Biochemist: The target is a TIGR01244 family phosphatase from Hyphomicrobiales: MFFFRGSKPSIRKIDDRCSISGQIGVDDVKAIAEAGFKAIVCSRPDNEQSGQPAFADIAREARKHGLAAAHIPVSGFLTQSQAMRFRETMDAVDGPVLVYCLSGARAASLYSTYRK

The starting design is an 84-residue minibinder: NRRLIELMRAVFEEAFRRYVGSEELLEDFEDFLDNDMPIAYEMFGDDDVDEDALYEYFTLGVGQFSQRFGVDPQDIFRIYRRLR

Backbone model:
């Protein structure tokens, strides 16, 4: 399913620490910060699709709004290293985190390795 | 998509029964399901959510199950193909 022109990414709250979405754009970052998120984590590798926002551009905008930003790209099965990096990232942030990829599936899988 | 999520559960249950079968690891298996299944329902349970996204999440879950319980992912996918 594609989002229609004019649609915003659907953010789904999992719990007090984590919400998950599909691909976000640079223009979404201000609203994410205003919603009270403290960090954005991207689990999508750069250059998967033409026109994909680069993580560096998302991260730059996030930093303008006081958000931490981390890139833990997942391609194929999750590795132990990716799960450890994700745990370290979550433990370093005090508050709610938005984790995204293309559809949310990789982001959801990362969070499943952290959730108690 | 609820049917597909319940298929996921059935696949992992059969994989555990068939290839792990350890009463000692049953709590680990129940913990695996208790982490994965609520997230699956929250993210992908609505019928307007793309089934390909749910399948991607299932595929990642197969990888996690394989790593945690030592089961070949191909055996898990074989169960999926039999049960779908």
């Amino acid at each position: 399913m594609f989002f229609f022109r004019g649609s915003k990414p659907s953010i789904r709250k999992i719990d007090d620490r984590c919400s998950i979405s599909g691909q976000i754009g640079v223009d979404d970052v201000k609203a994410i910060a205003e919603a009270g998120f403290k960090a954005i984590v991207c689990s999508r590798p750069d250059n998967e699709q033409s026109g994909q926002p680069a993580f560096a551009d998302i991260a730059r905008e996030a930093r303008k709004h006081g958000l931490a930003a981390a890139h833990i790209p997942v391609s194929g099965f999750l590795t132990q290293s990716q799960a450890m990096r994700f745990r370290e990232t979550m433990d370093a942030v005090d508050g709610p985190v938005l984790v995204y990829c293309l559809s949310g599936a990789r982001a959801a899988s990362l969070y499943s390795t952290y959730r108690k | 998509n609820r049917r597909l999520i319940e298929l996921m559960r059935a696949v992992f249950e059969e994989a555990f029964r068939r290839y792990v079968g350890s009463e000692e690891l049953l709590e680990d298996f129940e913990d695996f399901l208790d982490n994965d299944m609520p997230i699956a329902y929250e993210m992908f349970g609505d019928d307007d959510v793309d089934e390909d996204a749910l399948y991607e999440y299932f595929t990642l879950g197969v990888g996690q199950f394989s790593q945690r319980f030592g089961v070949d992912p191909q055996d898990i996918f074989r169960i999926y193909r039999r049960l779908r």

Where do they meet?

Structural biologist: Binder helices 2 and 3 lie against the target helix that carries A105, R106, A108, S109 and S112. Helix 2 also reaches the target's strand residues R12, I14 and I20, while helices 3 and 4 meet a target loop at F77 and L78. All the structures and binding effects here are computed, and it would take experiments to confirm them.

Biochemist: With the starting design as the current lead, what does I39D do?

Structural biologist: I39, in binder helix 2, rests against the target's A108, Y111, S112 and R115. The mutant is predicted to bind far worse. It has no reliable bound pose, but the likely problem is that a charged carboxylate replaces a hydrophobic side chain in a spot shielded from water.

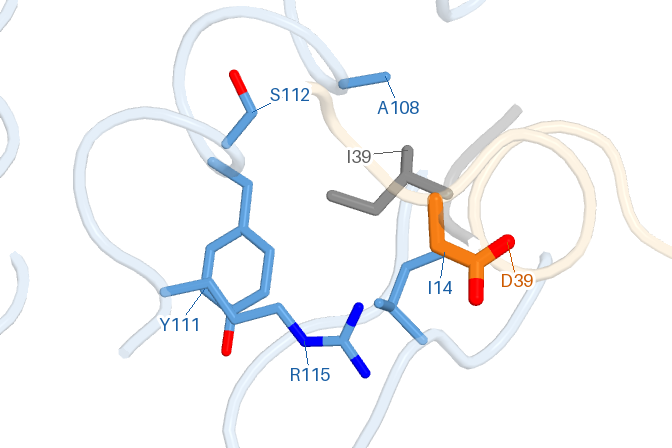
I39D overlaid on the earlier pose, with the old side chain gray, the new one orange, and target residues I14, A108, Y111, S112 and R115 blue. Dashes in these pictures mark polar contacts in a single prediction; the text follows the consensus of the predictions, so the two can differ.

Biochemist: And I39A, which adds no charge?

Structural biologist: It trims the same side chain back from the target's A108, Y111, S112 and R115. Predicted affinity is again far lower, and the binder's placement is uncertain. Charge alone therefore cannot explain both results, and the nonpolar bulk of isoleucine probably matters.

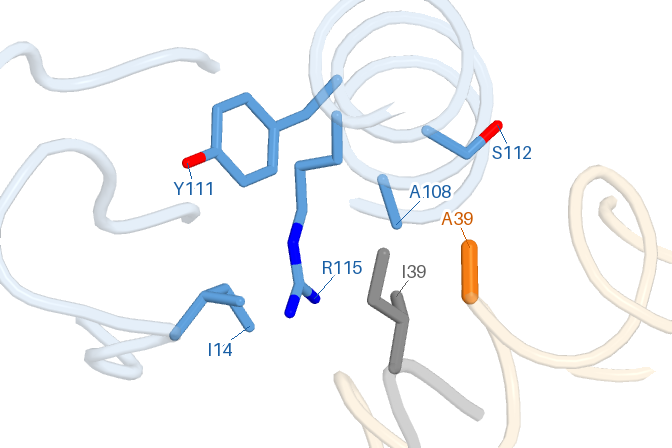
I39A beside target residues I14, A108, Y111, S112 and R115.

Biochemist: What about M43T, a turn further along helix 2?

Structural biologist: M43 nestles among the target's R12, I14, I20 and G104. Threonine is predicted to weaken binding greatly, and no convincing complex emerges. A short, branched, polar residue presumably cannot fill the space that a long, flexible methionine reaches.

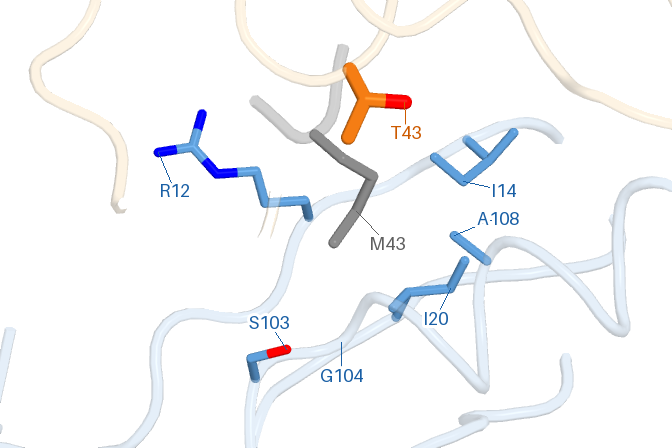
M43T overlaid on the earlier pose, with target residues including R12, I14, I20 and G104.

Biochemist: How does Y57H fare?

Structural biologist: Y57, in binder helix 3, covers the target's A108 and S109. This mutant has much lower predicted affinity, with no dependable pose. Those small target residues may need a broad ring lying over them, and histidine's is smaller and more polar.

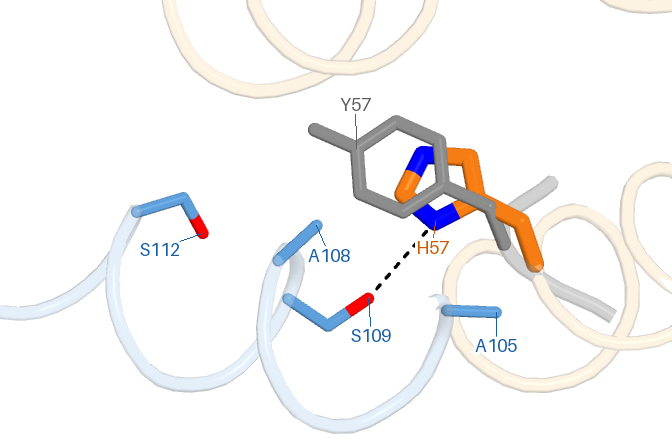
Y57H facing target residues A105, A108, S109 and S112.

Biochemist: What happens with T59Y?

Structural biologist: T59, also in helix 3, only grazes the target's F77. The mutant is predicted to bind better and becomes the current lead. Y59 lies against both G76 and F77 of the target, so its ring probably spans a gap that threonine leaves open, adding nonpolar contact with that loop.

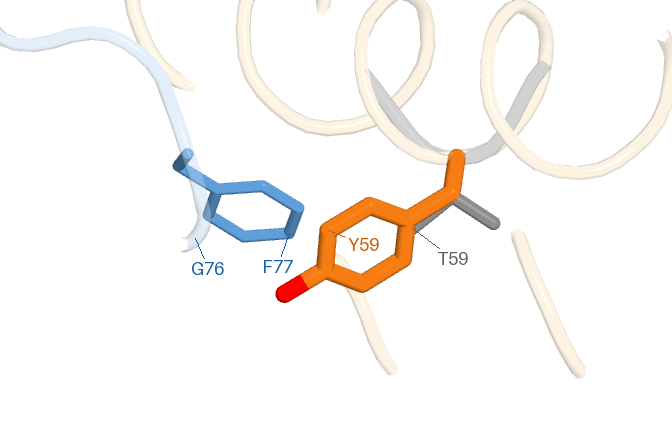
T59Y next to target residues G76 and F77.

Biochemist: With T59Y carried forward, what does Q74R do?

Structural biologist: Q74, in binder helix 4, has no lasting contact with the target. Predicted affinity is about the same, so the mutation is not kept. Arginine finds no steady partner either, which likely explains why the added charge matters so little.

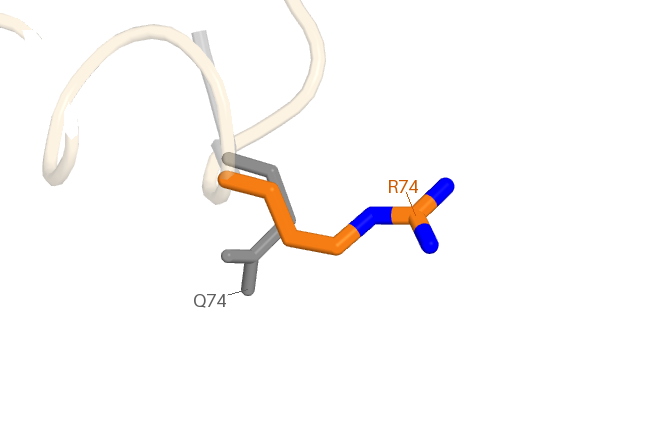
Q74R, with no target residue near enough to be drawn.

Biochemist: And A53M?

Structural biologist: A53, in binder helix 3, lightly brushes the target's S103 and A105. Methionine is predicted to weaken binding sharply. The binder cannot be placed with confidence, and one plausible reading is that the longer side chain has no room near the start of the target helix.

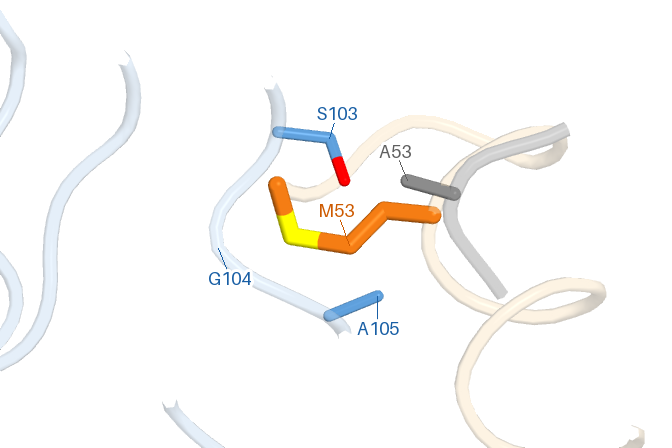
A53M overlaid on the earlier pose, beside target residues S103, G104 and A105.

Biochemist: What does G63A change?

Structural biologist: It adds a methyl group to helix 3, where glycine just skims the target's F77. The mutant is predicted to bind much worse and lacks a well-defined pose. Having no side chain here may be what lets the helix approach that ring so closely.

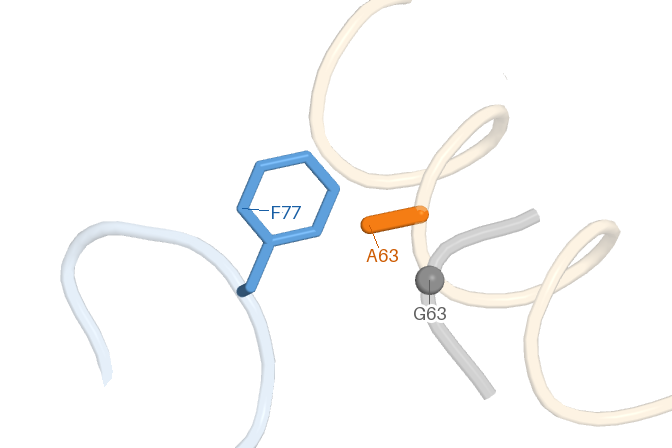
G63A next to target residue F77.

Biochemist: What about a charge reversal, E42K?

Structural biologist: E42, in binder helix 2, leans on the target's I14. Predicted affinity is far lower than for the current lead, with no trustworthy pose to inspect. Glutamate has no salt bridge to lose here, and the contacts do not explain so large an effect.

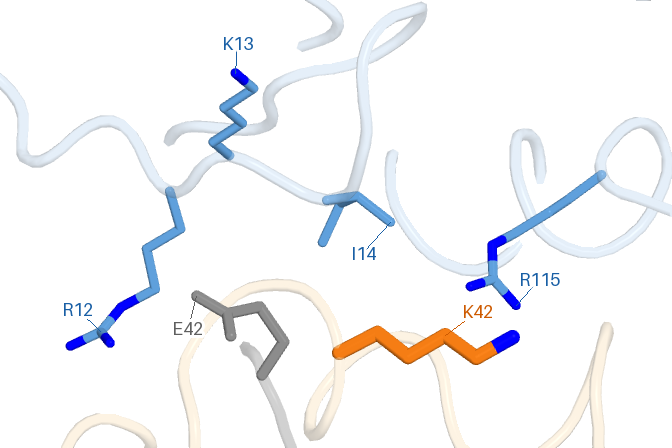
E42K overlaid on the earlier pose, with target residues R12, K13, I14 and R115.

Biochemist: How does E56M turn out?

Structural biologist: E56, in binder helix 3, hydrogen-bonds to the target's S103, sits against A105 and forms a salt bridge with R106. The mutation is predicted to weaken binding severely, leaving the bound arrangement unresolved. Methionine has similar reach but no carboxylate, so the lost polar interactions are the likely cost.

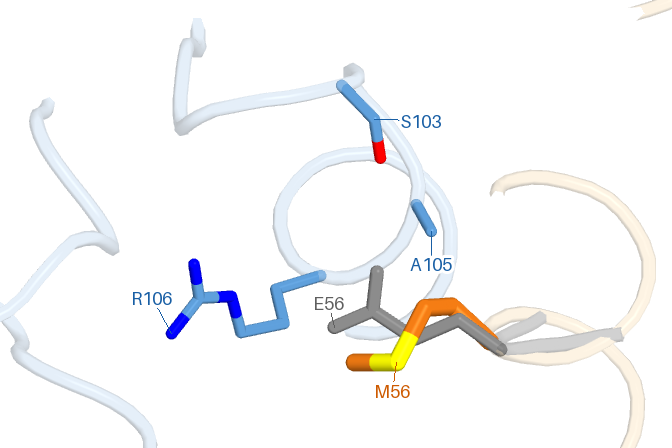
E56M overlaid on the earlier pose, with target residues S103, A105 and R106.

Biochemist: And E56I?

Structural biologist: Here a branched hydrophobic residue replaces the glutamate that engages the target's S103, A105 and R106. This mutant too is predicted to bind far worse, without a credible pose. Together, the two mutations suggest that nonpolar contact cannot stand in for the hydrogen bond and charge pairing.

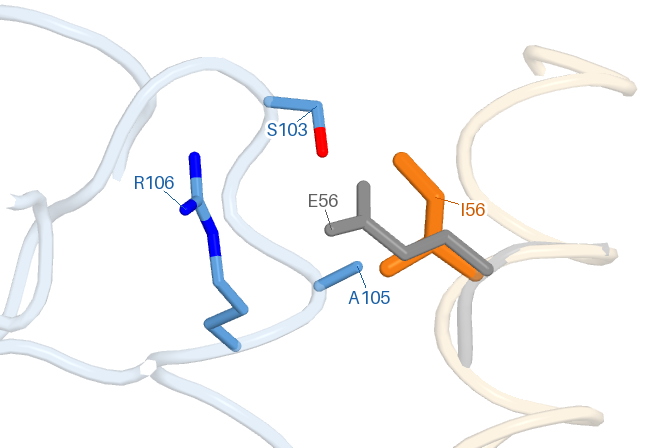
E56I overlaid on the earlier pose, near target residues S103, A105 and R106.

Biochemist: What does D36Y do?

Structural biologist: D36, in binder helix 2, makes no consistent contact with the target. Predicted affinity is higher with tyrosine, so D36Y joins T59Y in the current lead. Y36 itself only brushes the target's S112, but the binder's D34 gains a backbone hydrogen bond to target R115, and binder P38 now rests against that arginine. The benefit may be indirect, with this stretch of helix settling more snugly against the target.

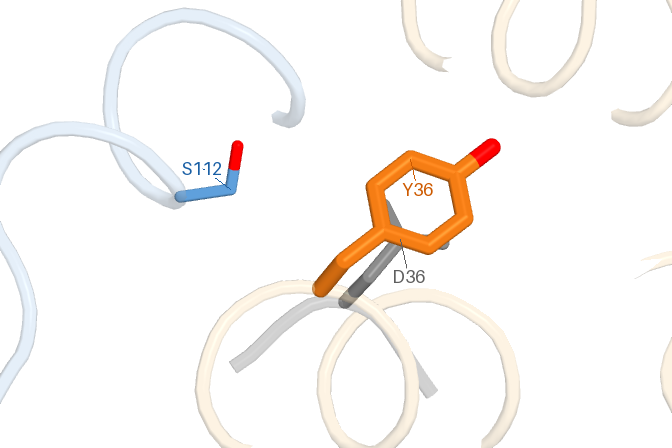
D36Y beside target residue S112.

Biochemist: On that background, how does Y57L fare?

Structural biologist: The binder's Y57 still lies over the target's A108 and S109. Leucine is predicted to weaken binding greatly. It makes only glancing contact with target A105, A108 and S109, while binder P38 loses its contact with R115 and binder F44 its contact with A108. Taken with Y57H, this suggests that neither a small ring nor hydrophobic character alone replaces tyrosine's size and shape.

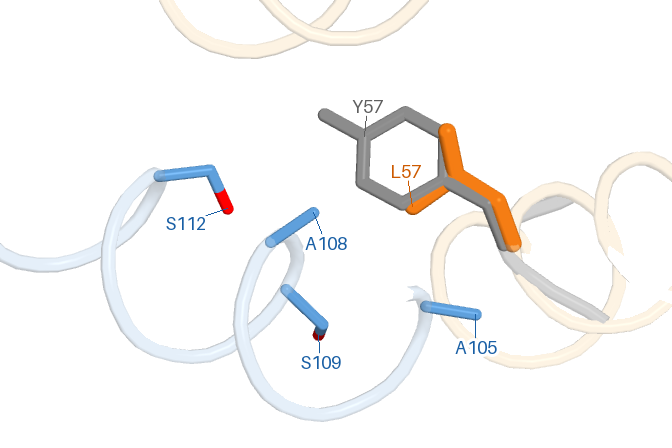
Y57L facing target residues A105, A108, S109 and S112.

Biochemist: What about D34Y?

Structural biologist: D34, in binder helix 2, hydrogen-bonds through its backbone to the target's R115. The mutant is predicted to bind about equally well, and the current lead stays. Y34 makes the same bond, probably because a backbone interaction depends little on the side chain attached.

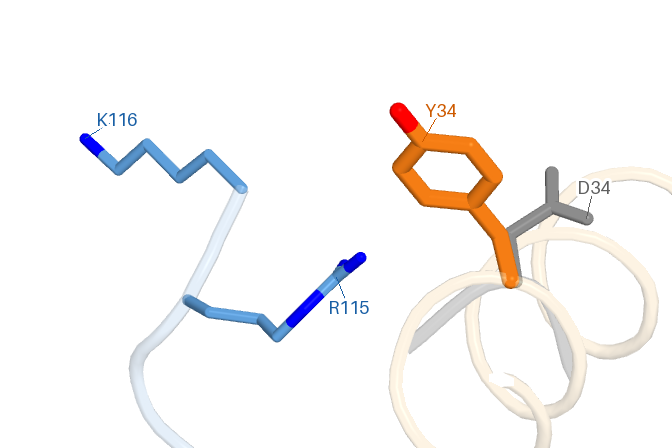
D34Y near target residues R115 and K116.

Biochemist: And L60H?

Structural biologist: L60, in binder helix 3, presses against the target's R106 and S109. Predicted affinity is lower, so leucine stays. Histidine touches the same residues, and the binder's Q64 even gains a hydrogen bond to the backbone of target S109. The contacts alone do not explain the decline, though leucine may suit the aliphatic part of R106 better than a polar ring does.

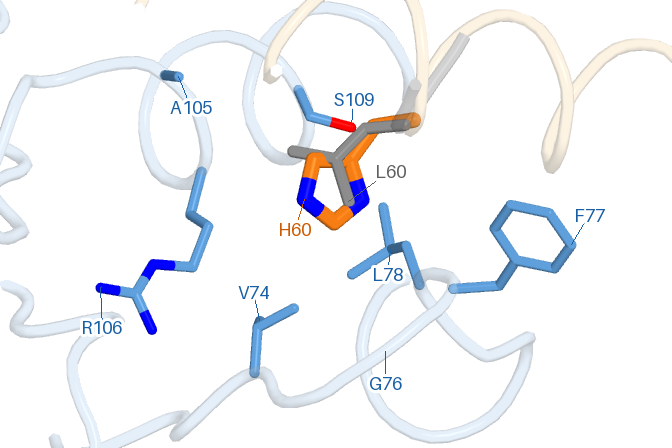
L60H among target residues including F77, L78, R106 and S109.

Biochemist: What does E42K do now that the current lead carries D36Y?

Structural biologist: In this design, binder E42 leans on the target's I14 and makes a backbone hydrogen bond to R12. Predicted affinity is essentially unchanged, and the mutation is not carried forward. K42 still rests on I14 and hydrogen-bonds to its backbone, while binder D34 and P38 lose their contacts with target R115. Those gains and losses may cancel. Given the earlier E42K result, tolerance for lysine seems to depend on the rest of the binder.

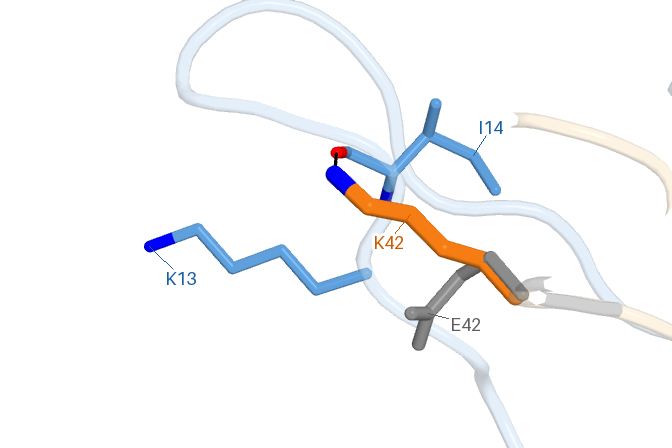
E42K beside target residues K13 and I14.

Biochemist: Which design is best overall?

Structural biologist: The one carrying T59Y and D36Y, which is predicted to bind far better than the starting design and has a confidently modelled interface. Its sequence is: NRRLIELMRAVFEEAFRRYVGSEELLEDFEDFLDNYMPIAYEMFGDDDVDEDALYEYFYLGVGQFSQRFGVDPQDIFRIYRRLR

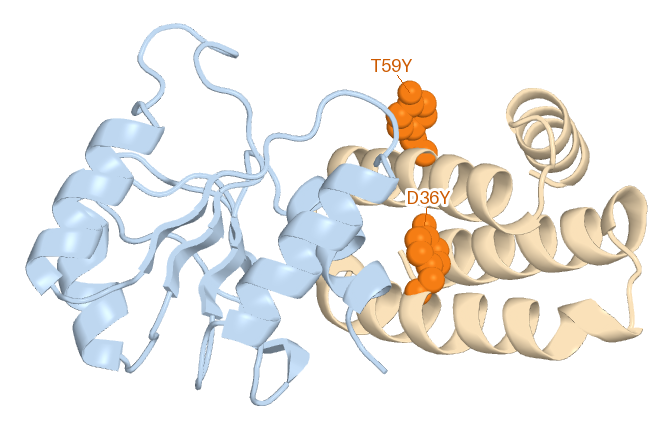
The whole final complex, with the target pale blue, the binder pale orange, and the side chains from D36Y and T59Y as orange spheres.

Biochemist: So what does this target want from a binder?

Structural biologist: The predictions favor a closely fitted hydrophobic core with a polar anchor. On binder helix 2, that means the nonpolar bulk of I39 against the target's A108 and Y111, and the long M43 reaching toward I14 and I20. On helix 3, it means the broad ring of Y57 over target A108 and S109, the aliphatic L60 against R106, and the carboxylate of E56 paired with S103 and R106. The binder's F44, D46, Q64, Q67 and P73 also contact the target, though no mutant tests their importance.

Around that core, the predictions favor tyrosine at binder position 59, against the target's G76 and F77, and at 36, where it may help neighboring residues engage target R115. Binder positions 34 and 74 tolerate the mutations tried, while 42 depends on context. The predictions argue against shrinking the core side chains or making them more polar, swapping E56 for a hydrophobic residue, and enlarging A53 or G63, where light contact may signal a close fit with no space to spare.